The starting design is a 114-residue nanobody (VHH) set against a DUF3168 domain-containing protein from Pedobacter, or possibly one domain of it. None of these binders has been made or tested, and all structures and binding effects are predictions.

Target sequence: MSYSSIEIVNVLNQTIANSILMSDAQRPNGSIYKDERPTGSVLEDLVILALSFDREDVQQGVLKLNIYVPNLVFPDRPEDKYLPDTVRMLYLSRLANTALGEGEEIWDPSGKFCFEILMDKIEHNEAREHYVSFDIQFYAIN

Starting nanobody: DVQLQESGGGLVQAGGSLRLSCAASGSVSSFYNMGWWRQAPGKEREFVARIYKDGATNLADSVKGRFTISIDSAENTLALQMNRLKPEDTAVYYCFAYGEGQYWGQGTQVTVSS

Residues are numbered sequentially along each chain, not by an antibody scheme. The nanobody sits mostly on loops. Its CDR1 residue Tyr32 rests against the target's Asn29 and Leu43, while CDR2 covers target residues Ala25, Gln26 and Arg88 and pairs Arg50 with the target's Asp85. CDR3 and the framework residues Trp37, Arg45 and Trp104 meet the target's loop from Pro70 to Asp76, and framework Phe47 lies against its helical Val87.

## Ala56 to Gly

Changing Ala56 to Gly in CDR2 raises predicted affinity. Alanine lies against the target's Gln26, whereas glycine only grazes Gln26 and Ala25, so the contacts do not explain the gain. This mutant becomes the best design so far.

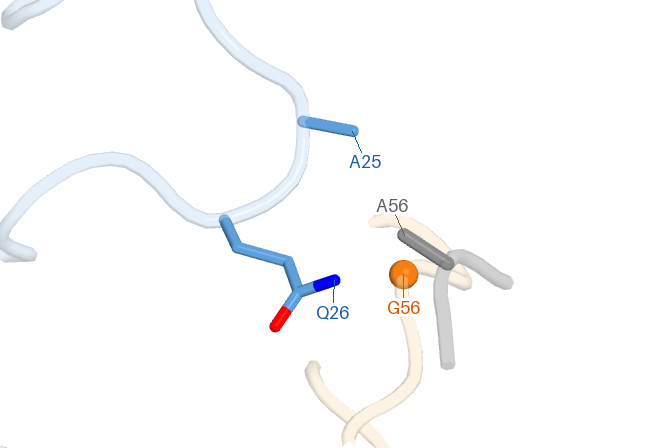
Ala56 to Gly beside target Ala25 and Gln26, with the old side chain gray, the new one orange and the target's residues blue. Each close-up shows one of several predicted models, with close polar atoms joined by dashes; the text counts only contacts that most of the models share.

## Tyr98 to Phe

With Tyr98 changed to Phe in CDR3, predicted affinity holds steady. The ring stays against the target's Pro70, but removing the hydroxyl removes a hydrogen bond to the backbone of target Val42. The binder's Trp37 also leaves target Leu72. Neither loss seems costly, and tyrosine stays.

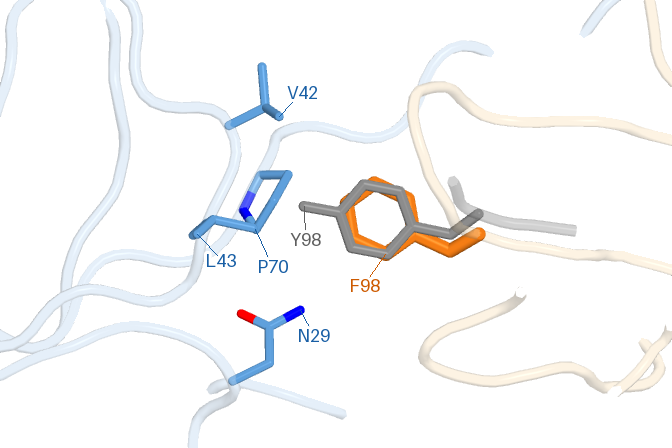
Tyr98 to Phe, with target Asn29, Val42, Leu43 and Pro70.

## Tyr98 to Trp

The Tyr98 to Trp mutant is level with the best design so far. The larger ring also meets the target's Pro70 and also lacks the bond to Val42. Extra aromatic surface appears to bring no net benefit here, and the mutation is set aside.

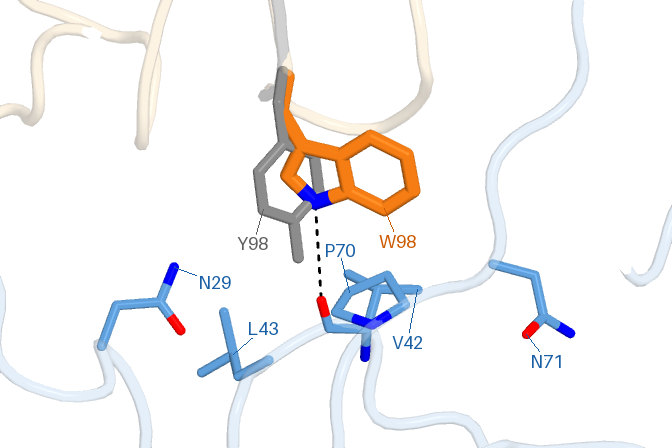
Tyr98 to Trp, with target Asn29, Val42, Leu43, Pro70 and Asn71.

## Phe96 to Trp

Predicted affinity falls when Phe96, in CDR3, becomes Trp. Phenylalanine brushes the target's Leu72, but tryptophan finds no lasting contact, although the binder's Arg45 gains one with target Pro75. The bulkier ring may fit this space poorly. Phenylalanine is retained.

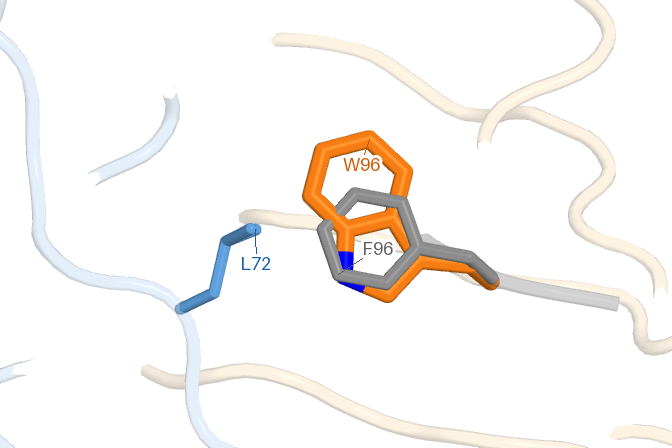
Phe96 to Trp beside target Leu72.

## Tyr52 to Ala

Cutting Tyr52 to Ala in CDR2 leaves predicted affinity about the same. Tyrosine lies against the target's Gln26 and Arg88 and hydrogen-bonds to the latter, while alanine only skims Ala25 and Gln26. The binder's Arg50 now leans on Arg88, which may offset the missing ring. The mutation is not kept.

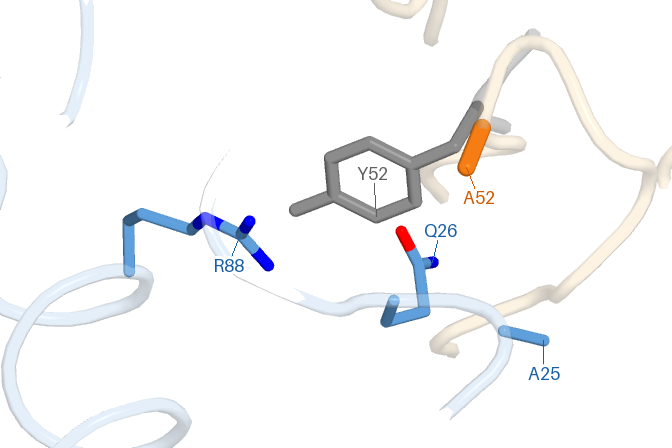
Tyr52 to Ala, with target Ala25, Gln26 and Arg88.

## Tyr52 to Phe and Thr57 to His

Two CDR2 mutations, Tyr52 to Phe and Thr57 to His, together give a mutant that is far superior by the score. Phe52 keeps the ring against the target's Gln26 and Arg88 but gives up the hydrogen bond to Arg88. Thr57 bonds to Gln26 through its backbone, whereas His57 makes only faint contact.

Elsewhere in the binder, Asn58 gains a hydrogen bond to Gln26, Tyr98 reaches target Glu44, and Trp37 leaves target Phe74. The benefit may come from this wider resettling, but neither mutation is tried alone, so neither can take the credit. Both enter the best design so far.

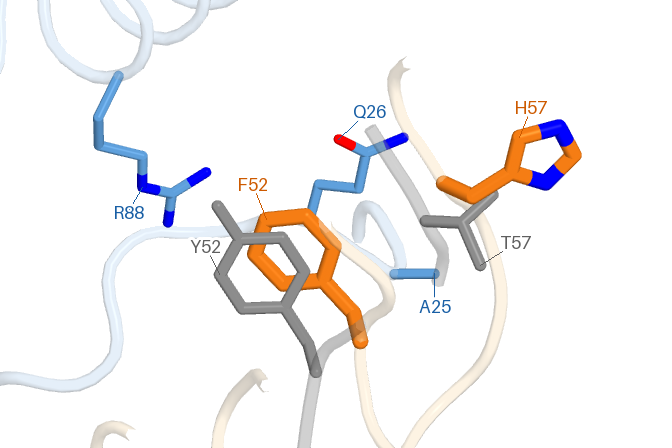
Tyr52 to Phe and Thr57 to His, with target Ala25, Gln26 and Arg88.

## Gly56 to Pro

Replacing Gly56 with Pro makes no clear difference to predicted affinity. Proline sits more closely against the target's Ala25 and Gln26, but the binder's Asp54 loses its contact with Ala25 and the salt bridge it has by now formed with target Arg27. These changes may cancel. Since rigid proline does as well as glycine, flexibility is an unlikely explanation for the earlier gain. Glycine stays.

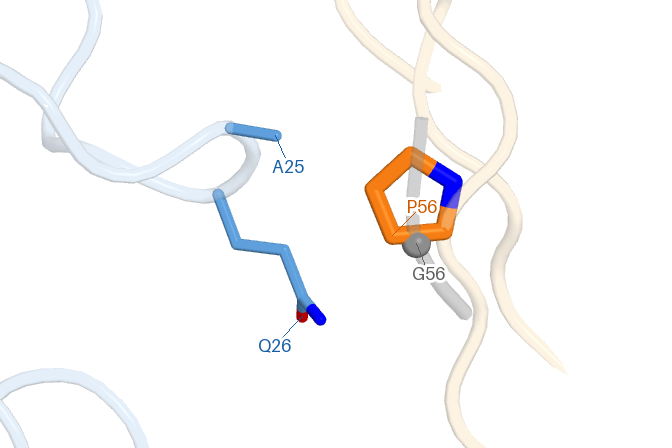
Gly56 to Pro beside target Ala25 and Gln26.

## Tyr32 to Leu

Mutating Tyr32 to Leu in CDR1 makes predicted affinity fall sharply. In the best design so far, tyrosine rests on the target's Asn29 and hydrogen-bonds to the backbone of Arg27. Leucine keeps the first contact but has no polar group for the second.

The binder also loses the salt bridge from Asp54 to Arg27 and a hydrogen bond from Tyr98 to Asn29. This suggests that an aromatic hydrogen-bond donor at 32 steadies the surrounding patch. The mutation is dropped.

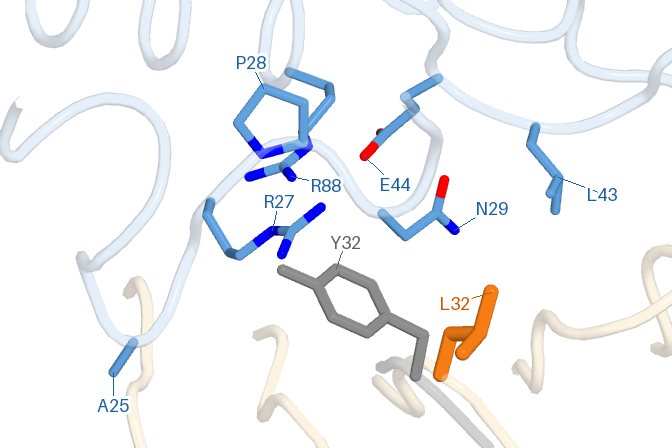
Tyr32 to Leu, with target residues including Arg27, Pro28 and Asn29.

## Gly99 to Tyr

The Gly99 to Tyr mutant, altered in CDR3, is inferior by the score. Both residues make only glancing contact with the target's Asn29 and Leu43, so the contacts offer no explanation. Glycine may allow a loop shape that tyrosine finds awkward, and it is retained.

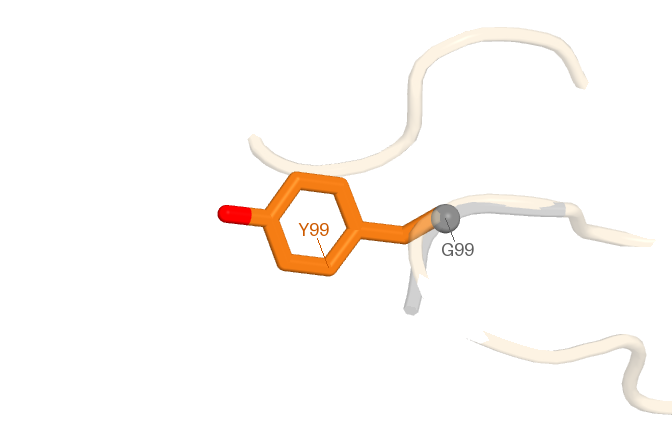
Gly99 to Tyr, with no target residue close enough to be drawn.

## Gln102 to Ser

Shortening Gln102 to Ser in CDR3 brings a large fall in predicted affinity. Glutamine hydrogen-bonds to the backbone of the target's Asn71 and Val73 and lies against Leu72 and Val73. The mutant cannot be placed reliably on the target, so its own contacts are unknown. Serine is probably too short to replace an amide that can both donate and accept bonds along this loop. Glutamine stays.

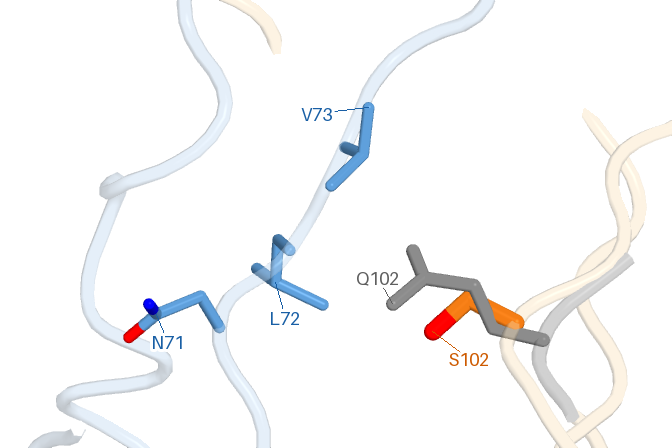
Gln102 to Ser, laid onto the earlier design's pose, with target Asn71, Leu72 and Val73.

## Tyr98 to Gln

For Tyr98 to Gln, predicted affinity is essentially unchanged. Tyrosine now touches the target's Asn29, Glu44 and Pro70 and hydrogen-bonds to Asn29 and the Val42 backbone. Glutamine retains only a light touch on Pro70. The contacts do not explain this tolerance, a reminder that a well-connected residue can still be replaceable. The mutation is not carried forward.

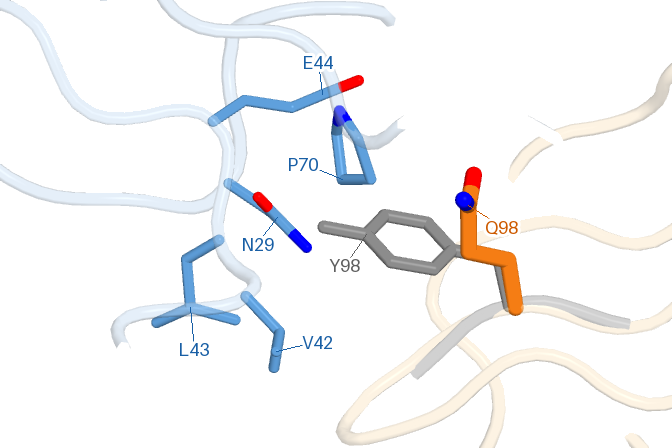
Tyr98 to Gln, with target Asn29, Val42, Leu43, Glu44 and Pro70.

## Tyr32 to Trp

Predicted affinity rises when Tyr32 becomes Trp. Tryptophan preserves the hydrogen bond to the target's Arg27 backbone and the contact with Asn29, and it also settles against Arg27 itself. Its indole offers both a donor and a broad flat face, a likely reason it suits this loop better than tyrosine or leucine. This mutant is now the best design so far.

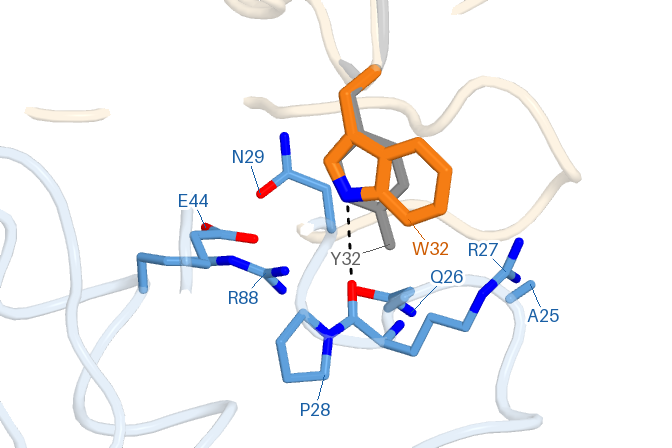
Tyr32 to Trp, with target residues including Arg27, Pro28 and Asn29.

## Arg50 to Gln

Changing Arg50 to Gln in CDR2 yields a mutant far inferior by the score. Arginine forms a salt bridge with the target's Asp85 and rests against Arg88, despite their shared positive charge. No trustworthy binding arrangement emerges for the mutant. Glutamine is shorter and neutral, so the salt bridge probably matters more than any repulsion from Arg88. Arginine is retained.

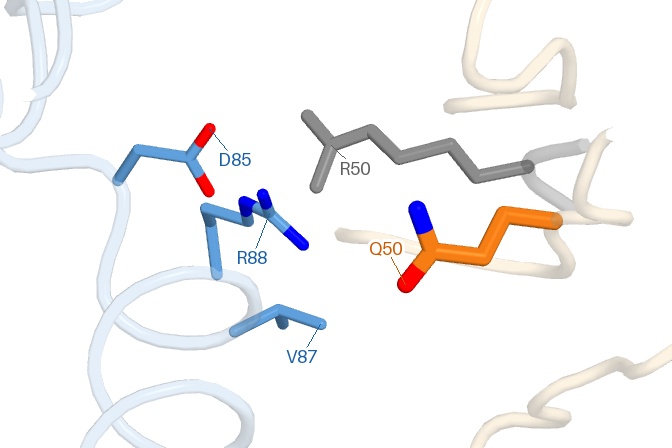
Arg50 to Gln, with target Asp85, Val87 and Arg88.

## Tyr98 to Glu

With Tyr98 mutated to Glu, predicted affinity falls. Tyrosine's contacts with the target's Asn29, Val42, Glu44 and Pro70 disappear, and a negative charge arrives near target Asp85. Glutamine, similar in size, loses nearly the same contacts without penalty, which points to charge repulsion as the cause. Tyrosine stays.

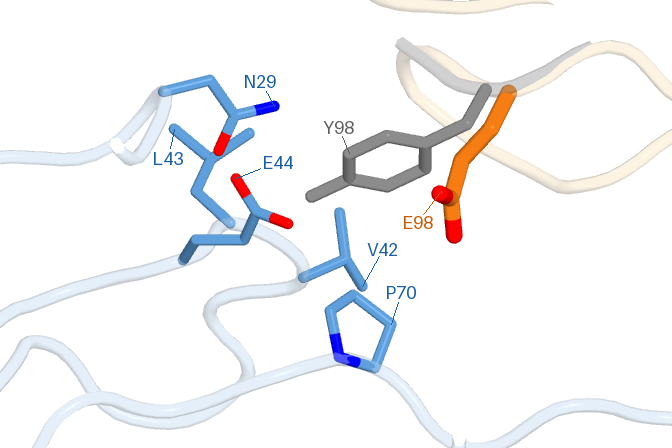
Tyr98 to Glu, with target Asn29, Val42, Leu43, Glu44 and Pro70.

## Gly55 to Asn

The Gly55 to Asn mutant, altered in CDR2, is on a par with the best design so far. Glycine grazes the target's Ala25 and Gln26, and asparagine holds no stable contact. A hydrogen bond to Gln26 shifts from the binder's Asn58 to its His57 backbone, apparently an even exchange. The mutation is not kept.

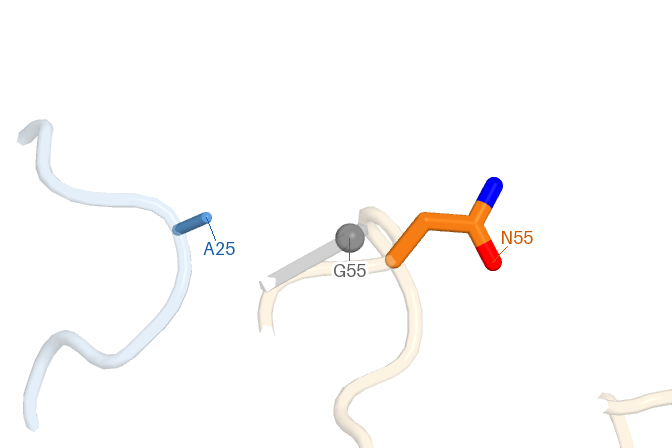
Gly55 to Asn beside target Ala25.

## The final design and what the target wants

The best design overall carries Tyr32 to Trp, Tyr52 to Phe, Ala56 to Gly and Thr57 to His. It is far superior to the start by the score, and its interface is predicted with confidence.

Final nanobody: DVQLQESGGGLVQAGGSLRLSCAASGSVSSFWNMGWWRQAPGKEREFVARIFKDGGHNLADSVKGRFTISIDSAENTLALQMNRLKPEDTAVYYCFAYGEGQYWGQGTQVTVSS

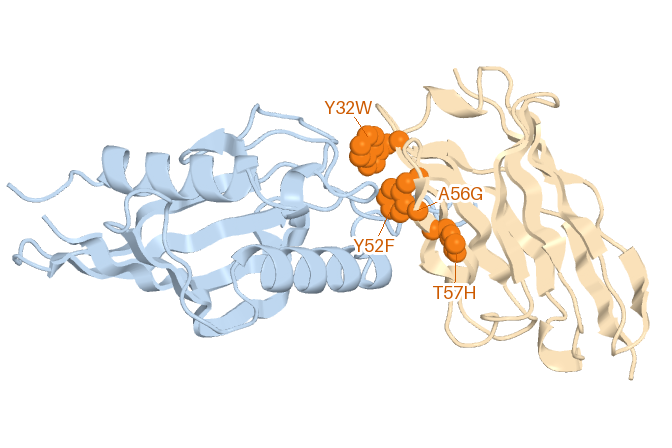
The whole final complex, with the target pale blue, the binder pale orange and the side chains that differ from the start as orange spheres.

The predictions favor three main attachments. Binder position 32 does best with a broad aromatic donor against the target's Arg27 and Asn29. Position 50 calls for a long, positive side chain that pairs with target Asp85. Position 102 calls for glutamine's reach and amide to hold the target backbone at Asn71 and Val73.

In CDR2 they also favor Gly56, with Phe52 and His57 taken as a pair. Framework residues Trp37, Phe47 and Trp104 supply nonpolar contacts, and Arg45 pairs with target Asp76, though no mutant probes their importance. Position 98 accepts several neutral side chains, and alanine at 52, asparagine at 55 and proline at 56 are each tolerated where tried.

The changes the predictions disfavor are leucine at 32, loss of charge at 50, a short side chain at 102, extra bulk at 96 or 99, and a negative charge at 98 near the target's Asp85.